The target is SH3 domain-binding glutamic acid-rich-like protein from Acanthomorphata, whose residues are written without a prefix: MVIKVYIASSSGSVAVKKHQQEVVGFLEANRISFQEVDITMLEEQRLWMYRNIPQDRQPEKGNPLPPQIFNEDHYCGDYEDFFQSKENNTVFAFLGLSSQTSVKDSES

The starting antibody Fv, with heavy (H:) and light (L:) chains each numbered sequentially, is: VH: EVHLLESGGNLVQPGGSLRLSCAASGFTLSDDTMSWVRQAPGKGLEWVSGVIGDSGRTDYADAVKGRFTITRDNSKNTLYLQMNSLRAEDTAIYYCAKFDFFFADDDDHSWGQGTLVTVSS VL: DIQMTQSPSSLSASVGDRVTITCQASQDIVLLLAWYQQKPGKAPELRIYDADNLHTGVPSRFSGSGSGTDFTFTISSLQPEDIATYYCQQGLSLPLTFGPGTKVDIK

Folding the sequences together gives this model.
């Protein structure tokens, strides 16, 4: 399973840069394996990102802004979704990762 | 406040060279994506060249590849366009512009007033 | 390269009229489209970004719509200060490309 964080290194927005850094920094600090996808010069990856965010999770107006978080091809969410998962202590569920790496097979 | 001021436009002969400057204030130029956009007299807008903020990666329109070079001098907060082997069709007002290529943000757009380059044969 | 077209190339309308300009991209650009206003002798000014977001300070009579390849720019009630040439611009891929422009005049 590969967590992908779509970012734009070209963004002049302070907010976008801050949000990207917060997501990446959190994943690094928690030793969660992930890949940054810098979509600034990667047209096919930008298009894939826009097409693979579910329609009901698209903004009312304009384009979704980085960062955008996927687990393989499964859409996890944007910065606000990530922030909420952090506040609720549900980040692993948000990422579609098992927080239970220990085997519970004593019942098997 | 973001401000961009172009200079260096002049009359040159075909085959000549010219360097345009864009002095930036109100932001750190090396952090932002910058472009040169030109407009021939009575014509529309044409993107010429750009540089990506953090990476410094550059790109050019086909019409100017190999002849124009975009550079930055971060110590002077200034963007340059070196134009070599100038042709009559390069005659235009050249604008310096600050905007993200791909991810619009309401506060990330600024254009200079332009500087006129005339290539007379 | 992504080619952009606009219709009409020019128009004349009366103050208060609804004005509609269309822009077409040669491929799907999602919502990555901007509209600029350029008055004679001036630099272009952003009016709409991401197809339908108004730039700060732009009067509410301006609007944008569309997605994919077909986009519309509307001035709901034309004012004398809206005399300008309007350009669309795609923001999906380099080189960035503009439409040929639509000149708007008052009758």
């Amino acid at each position: 399973m590969v967590i992908k964080v779509y970012i734009a290194s070209s963004s002049g927005s302070v907010a976008v840069k801050k949000h990207q850094q917060e997501v990446v920094g959190f994943l690094e600090a928690n030793r969660i394996s992930f890949q940054e996808v810098d979509i600034t010069m990667l047209e096919e990856q930008r298009l894939w990102m826009y097409r693979n965010i579910p329609q009901d999770r698209q903004p009312e107006k304009g384009n979704p802004l980085p960062p955008q978080i996927f687990n393989e091809d499964h859409y996890c969410g944007d910065y606000e979704d990530f922030f909420q998962s952090k506040e609720n202590n549900t980040v692993f569920a948000f990422l579609g990762l098992s927080s239970q790496t220990s085997v519970k097979d004593s019942e098997s | 406040e973001v401000h961009l001021l172009e200079s260096g436009g002049n009359l040159v002969q075909p085959g000549g060279s010219l360097r345009l400057s864009c002095a930036a204030s109100g932001f750190t130029l090396s952090d932002d994506t910058m472009s040169w956009v030109r407009q021939a007299p009575g014509k529309g807008l044409e993107w010429v060249s750009g540089v990506i903020g953090d990476s410094g990666r550059t790109d050019y329109a086909d019409a100017v590849k190999g002849r124009f070079t975009i550079t930055r001098d971060n110590s002077k907060n200034t963007l340059y366009l070196q134009m070599n082997s100038l042709r009559a069709e390069d005659t235009a007002i050249y604008y310096c512009a600050k905007f993200d290529f791909f991810f619009a943000d309401d506060d990330d757009h600024s254009w200079g007033q332009g500087t006129l380059v005339t290539v007379s044969s | 390269d992504i080619q952009m077209t606009q219709s009409p190339s020019s128009l004349s309308a009366s103050v208060g009229d609804r004005v509609t300009i269309t822009c077409q991209a040669s491929q799907d650009i999602v919502l990555l489209l901007a509209w600029y206003q350029q008055k004679p002798g001036k630099a272009p000014e952003l009016r709409i970004y991401d197809a339908d977001n108004l730039h700060t300070g732009v009067p509410s009579r301006f609007s944008g719509s569309g997605s994919g390849t077909d986009f519309t720019f509307t001035i709901s009630s034309l004012q004398p200060e809206d005399i300008a040439t309007y350009y669309c611009q795609q923001g999906l891929s380099l080189p960035l490309t503009f439409g040929p422009g639509t000149k708007v005049d008052i009758k």

All structures, and all judgments of whether a change strengthens, weakens or maintains binding, come from computation rather than measurement.

## Design 1: H:32 and L:52

With H:p.Asp32Tyr/L:p.Asp52Asn, predicted binding is improved. In CDR-H1, H:Asp32 only grazes Gly12, whereas tyrosine rests against it and hydrogen-bonds to its backbone. In CDR-L2, L:Asn52 preserves the aspartate's contacts with Lys61 and the Gly62 backbone. The tyrosine's reach is a plausible, though unisolated, cause. This design becomes the template, the best so far, on which further changes are made.

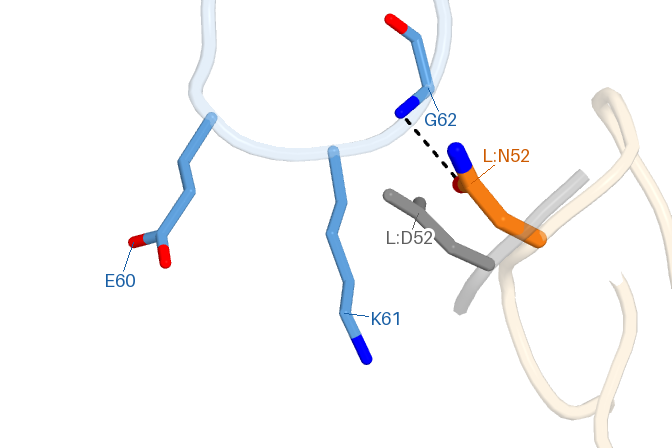
L:p.Asp52Asn beside Glu60, Lys61 and Gly62, with the old side chain gray, the new one orange and target residues blue. Here and below, any dashes link polar atoms that lie close in one sampled model; a bond that most other predictions lack is treated as absent in the text.

## Design 2: H:53

H:p.Gly53Ser leaves predicted binding essentially unchanged. The serine settles against Ser10, which glycine hardly reaches, but its CDR-H2 neighbor H:Ile52 loses Thr40. These effects may cancel, and the change is not kept.

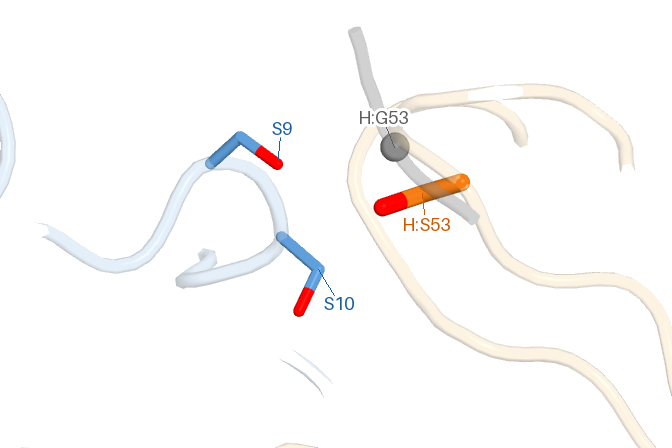
H:p.Gly53Ser near Ser9 and Ser10.

## Design 3: L:93 and L:94

The CDR-L3 pair L:p.Ser93Arg/L:p.Leu94Ile also leaves predicted binding about unchanged. Arginine adds a salt bridge to Glu43, but L:Gln27 loses its hydrogen bond to that residue, and L:Ile94 gives up the leucine's contact with Met41. The new charge pair may merely offset these losses, and the template stands.

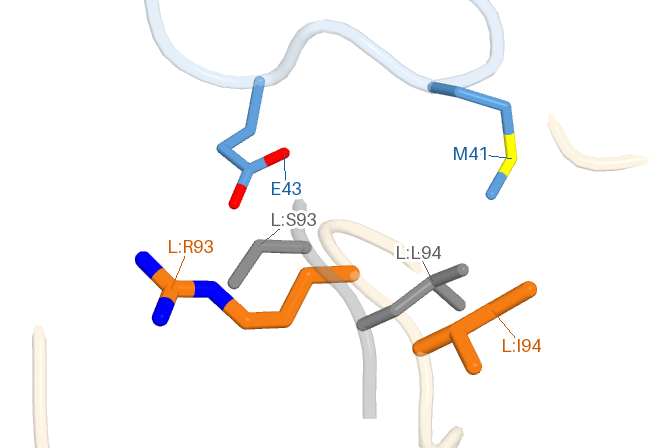
L:p.Ser93Arg/L:p.Leu94Ile with Met41 and Glu43.

## Design 4: H:100 and L:31

For H:p.Asp100Asn/L:p.Leu31Phe, predicted binding is reduced, and the pair is dropped. In the template, H:Asp100 of CDR-H3 hydrogen-bonds to Ser11 and the Gly12 backbone, while L:Leu31 of CDR-L1 lies against Gly62 and Asn63. Asparagine may be a weaker acceptor, or phenylalanine too bulky, but the complex cannot be modelled reliably enough to tell.

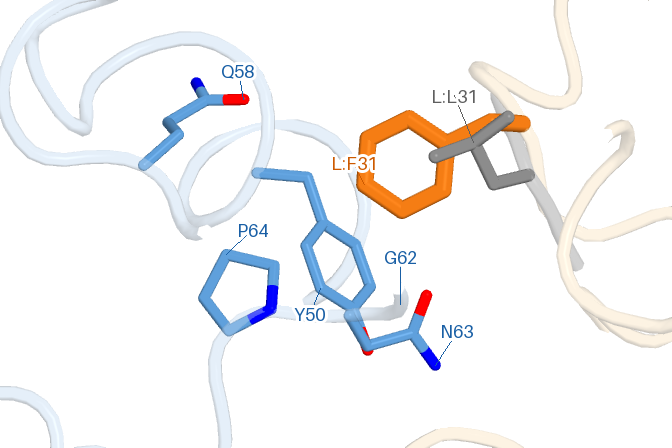
L:p.Leu31Phe near Tyr50, Gly62, Asn63 and Pro64.

## Design 5: H:102 and L:28

H:p.Phe102Arg/L:p.Asp28Asn greatly reduces predicted binding and is discarded. The template's H:Phe102 nestles among Ala8, Ile39, Thr40 and Arg46, and L:Asp28 forms a salt bridge with Arg51. No dependable structure emerges, but placing a positive charge near Arg46 and removing the acidic partner of Arg51 could both be costly.

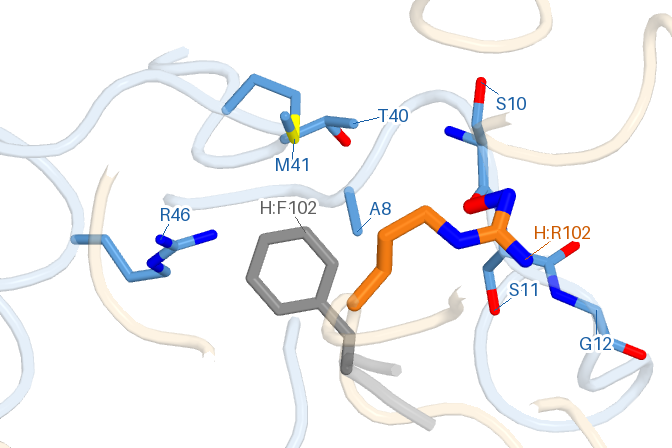
H:p.Phe102Arg among Ala8, Thr40, Met41 and Arg46.

## Design 6: H:54 and L:31

Under H:p.Asp54Tyr/L:p.Leu31Lys, predicted binding is improved. H:Asp54 scarcely meets Ser9, while H:Tyr54 bonds to Ser10 through its own backbone. L:Lys31 retains the leucine's main-chain bond to Asn63 and trades nonpolar contact for a hydrogen bond to the Gly62 backbone. A long, flexible donor plausibly suits this loop's carbonyls, although either change could be responsible. Both enter the template.

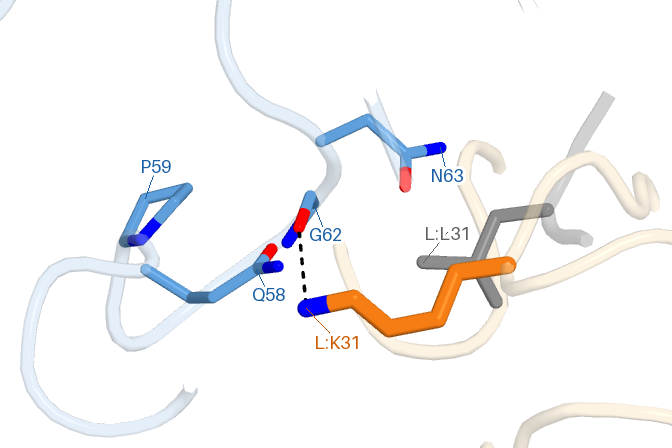
L:p.Leu31Lys with Gln58, Pro59, Gly62 and Asn63.

## Design 7: H:54 and H:105

H:p.Tyr54Gly/H:p.Asp105Thr improves predicted binding and becomes the template. Glycine forfeits the bond to Ser10, so the tyrosine is evidently dispensable here. In CDR-H3, H:Thr105 brushes Ser13, as the aspartate does, and also Leu65. Such faint contacts do not explain the gain.

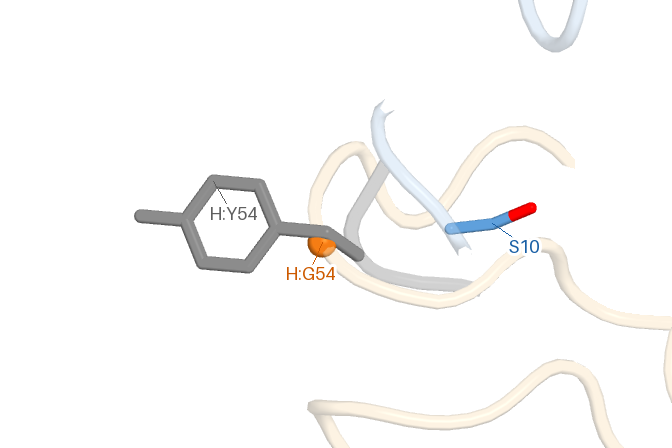
H:p.Tyr54Gly near Ser10.

## Design 8: H:102 and L:31

With H:p.Phe102Tyr/L:p.Lys31Pro, predicted binding is sharply reduced, and no trustworthy arrangement of the complex is found. In the template, which is retained, H:Phe102 contacts Arg46 and L:Lys31 bonds to Pro59, Gly62 and Asn63. Proline has neither the lysine's amine nor a backbone NH, and the tyrosine hydroxyl may be hard to accommodate.

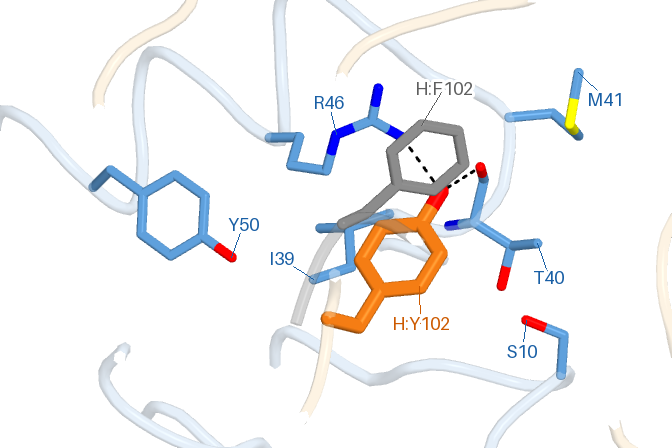
H:p.Phe102Tyr near Ile39, Thr40, Arg46 and Tyr50.

## Design 9: L:32 and L:92

The combination L:p.Leu32Asp/L:p.Leu92Val strongly reduces predicted binding and is set aside. L:Val92 preserves the backbone bond to Arg46 and contact with Leu47. L:Asp32 exchanges packing against Tyr50 and Asn63 for a salt bridge with Arg46 and a hydrogen bond to Asn63, while L:Lys31 and L:Asp50 lose bonds to Asn63. Burying a charge here may cost more than the salt bridge returns.

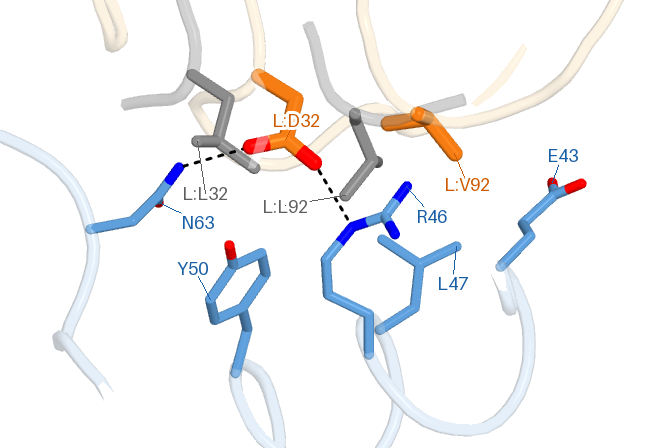
L:p.Leu32Asp/L:p.Leu92Val with Arg46, Leu47, Tyr50 and Asn63.

## Design 10: H:32

After H:p.Tyr32Trp, predicted binding is practically unchanged. Tryptophan still covers Gly12 but lacks the hydrogen bond to its backbone, suggesting that an aromatic face matters more than the hydroxyl. The template keeps tyrosine.

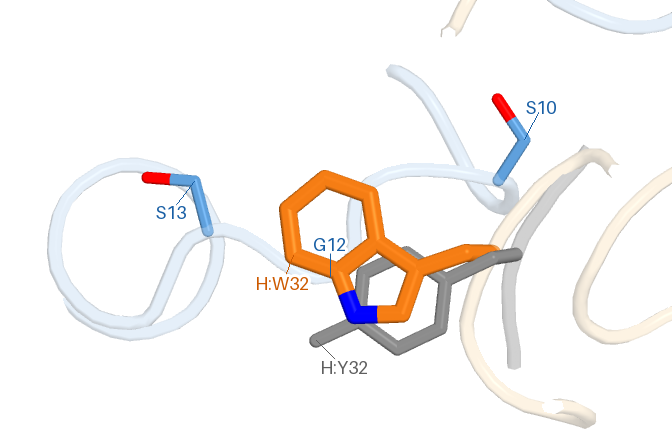
H:p.Tyr32Trp beside Ser10, Gly12 and Ser13.

## Design 11: H:55 and L:92

H:p.Ser55Gln/L:p.Leu92Lys reduces predicted binding. L:Lys92 keeps the leucine's contacts and adds a salt bridge with Glu43, while H:Gln55 loosens the serine's contact with Met41. The longer glutamine may fit poorly, or lysine may be a worse neighbor for Arg46 and Leu47. Neither is adopted.

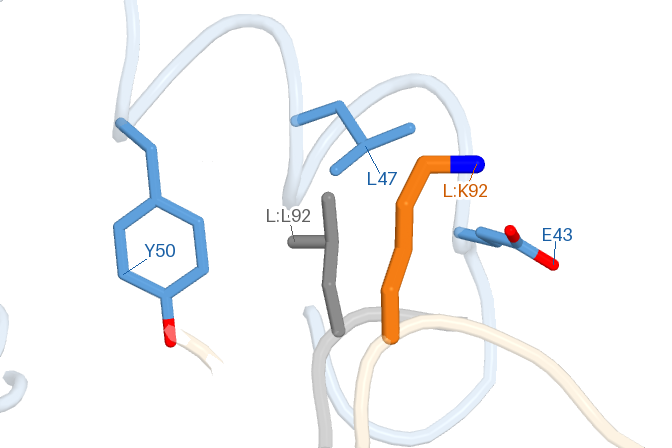
L:p.Leu92Lys near Glu43, Leu47 and Tyr50.

## Design 12: H:52 and L:31

When H:p.Ile52Gln/L:p.Lys31Ile is introduced, predicted binding is severely reduced, and the modelled placement is too uncertain to interpret. Glutamine replaces a nonpolar contact with Thr40, and isoleucine cannot make the lysine's side-chain bonds to Pro59 and Gly62. Either loss could matter, and the template is kept.

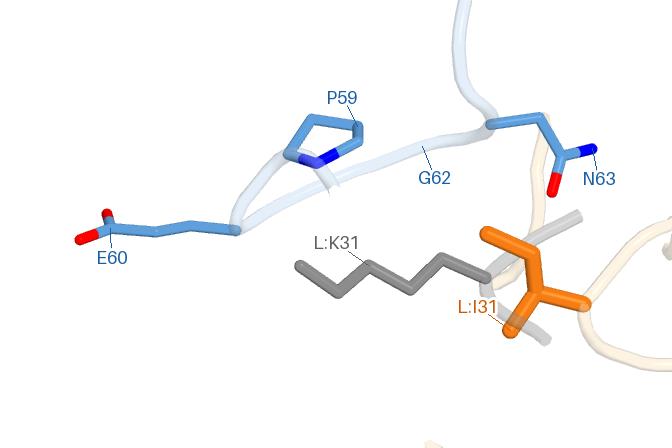
L:p.Lys31Ile beside Pro59, Glu60, Gly62 and Asn63.

## Design 13: L:32

L:p.Leu32Thr leaves predicted binding roughly unchanged and is not carried forward. Threonine gives up packing against Tyr50 and Asn63 but hydrogen-bonds to Asn63, which L:Asp50 ceases to do. Since leucine is replaceable, the decline in design 9 more likely reflects the aspartate's charge or the accompanying valine.

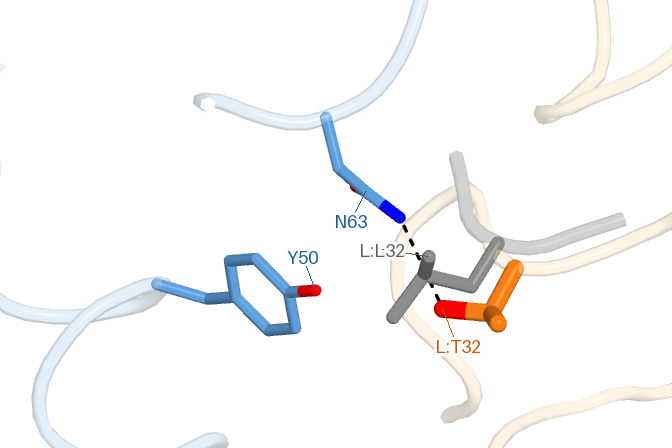
L:p.Leu32Thr with Tyr50 and Asn63.

## Design 14: H:102 and L:50

For H:p.Phe102Tyr/L:p.Asp50Val, predicted binding is greatly reduced, so the template stays. H:Tyr102 contacts Ala8 and Ile39 instead of Arg46 and loses the main-chain bond to Tyr50. L:Val50 still lies against Gly62 and Asn63 but cannot replace the aspartate's hydrogen bond, and L:Lys31 and L:Asn52 also lose bonds to this loop. Disruption at either site could account for the fall.

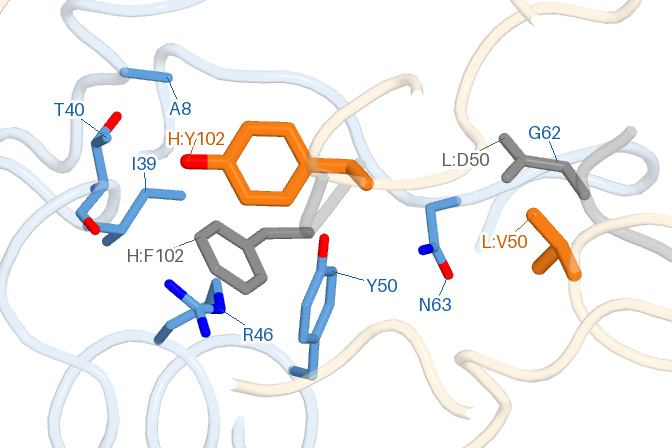
H:p.Phe102Tyr/L:p.Asp50Val with Ala8, Ile39, Arg46, Tyr50, Gly62 and Asn63.

## Design 15: L:53

With L:p.Asn53Val alone, predicted binding is improved, and valine joins the template. Both side chains rest against Lys61, but valine probably suits the hydrocarbon stem of that lysine better than an amide does. Elsewhere, H:Phe103 gains contact with Val16, which may also contribute.

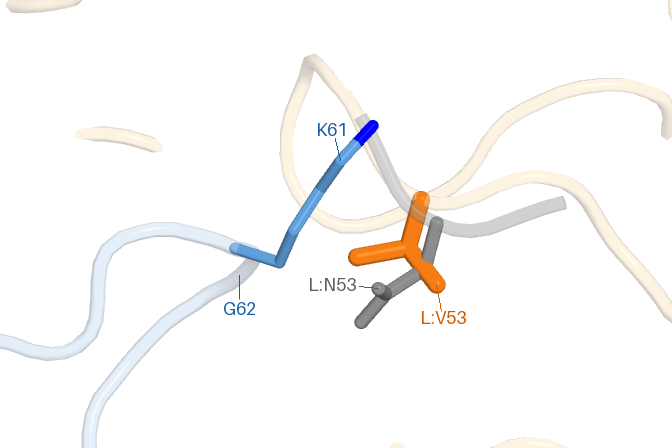
L:p.Asn53Val beside Lys61 and Gly62.

## Design 16: H:53 and H:57

H:p.Gly53Ser/H:p.Arg57Lys reduces predicted binding and is not retained. The serine makes only glancing contacts, lysine loses the arginine's packing against Met41, and H:Tyr32 and L:Asp50 lose bonds to the target backbone. Because this serine is neutral on an earlier template, removal of the arginine is the likelier cause.

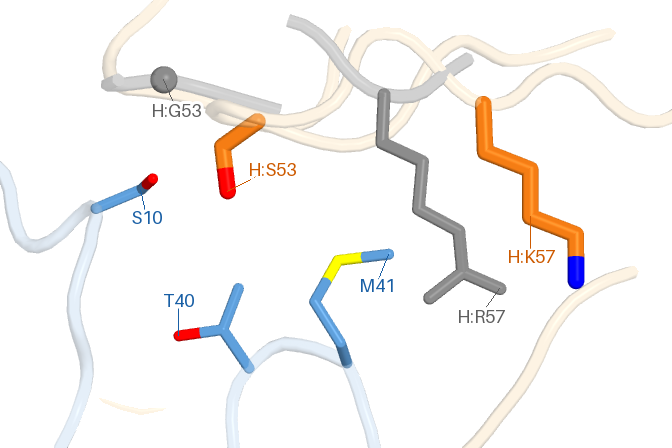
H:p.Gly53Ser/H:p.Arg57Lys near Ser10, Thr40 and Met41.

## Design 17: H:102 and L:92

With H:p.Phe102Gln/L:p.Leu92Asp, predicted binding is reduced, and both are dropped. H:Gln102 still meets Arg46 but loses Thr40 and the backbone bond to Tyr50. L:Asp92 gains a salt bridge with Arg46 while relinquishing Leu47. The added charge pair apparently fails to compensate for the lost nonpolar contact.

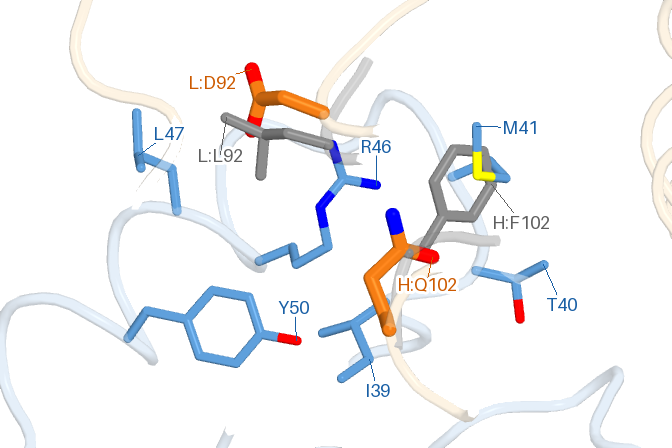
H:p.Phe102Gln/L:p.Leu92Asp with Thr40, Arg46, Leu47 and Tyr50.

## Design 18: H:52 and H:106

The pair H:p.Ile52Leu/H:p.Asp106Glu reduces predicted binding and is left out. H:Ile52 fits against Ser10 and Thr40, whereas leucine only skims Thr40 and Met41. Neither acid at H:106 touches the target consistently, so the branching of isoleucine probably matters, although an indirect effect on CDR-H3 remains possible.

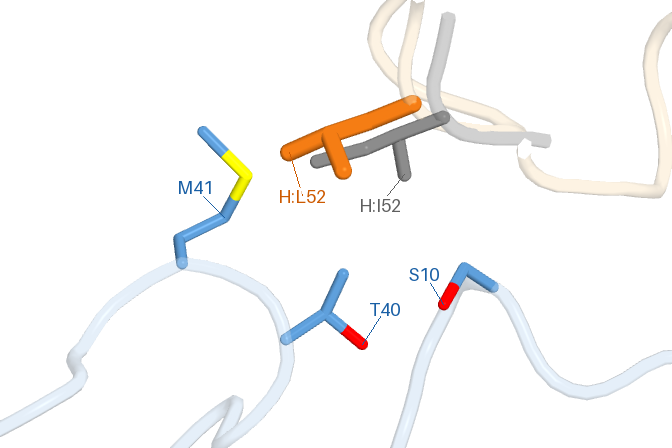
H:p.Ile52Leu near Ser10, Thr40 and Met41.

## The final design and the target's preferences

Design 15 is the best overall, carrying H:p.Asp32Tyr/H:p.Asp54Gly/H:p.Asp105Thr/L:p.Leu31Lys/L:p.Asp52Asn/L:p.Asn53Val. Its predicted binding is greatly improved over the start, although the modelled interface is only moderately certain.

Its sequence is: VH: EVHLLESGGNLVQPGGSLRLSCAASGFTLSDYTMSWVRQAPGKGLEWVSGVIGGSGRTDYADAVKGRFTITRDNSKNTLYLQMNSLRAEDTAIYYCAKFDFFFATDDDHSWGQGTLVTVSS VL: DIQMTQSPSSLSASVGDRVTITCQASQDIVKLLAWYQQKPGKAPELRIYDANVLHTGVPSRFSGSGSGTDFTFTISSLQPEDIATYYCQQGLSLPLTFGPGTKVDIK

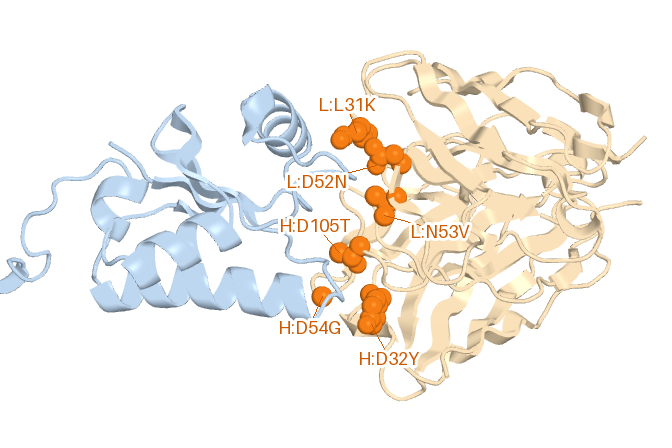
The final complex, with the target pale blue, the binder pale orange and side chains that differ from the start as orange spheres.

On the heavy chain, the predictions favor an aromatic residue at H:32 over Gly12, isoleucine at H:52 against Ser10 and Thr40, and arginine at H:57 along Met41. H:Phe102 lies against Thr40 and Arg46, and every design replacing it fares worse, though always with a second change. H:Phe103, never varied, contacts Ala8, Ser11, Val16 and Pro66.

On the light chain, they favor hydrogen bonding to the loop from Pro59 to Asn63 through L:Lys31, L:Asp50 and L:Asn52, with nonpolar L:Val53 against Lys61. The target's helix is met by L:Asp28 at Arg51, L:Val30 and L:Leu32 at Tyr50, and L:Leu92 at Leu47, with uncharged threonine also tolerated at L:32.

The predictions argue against polar replacements for H:Phe102, against phenylalanine, proline or isoleucine at L:31, and against charges at L:32 or L:92, although all these warnings rest on paired changes. No design that introduces a side chain forming a salt bridge with Glu43 or Arg46 improves predicted binding, so close packing and hydrogen bonds to the target's loop backbones appear more valuable than added charge pairs.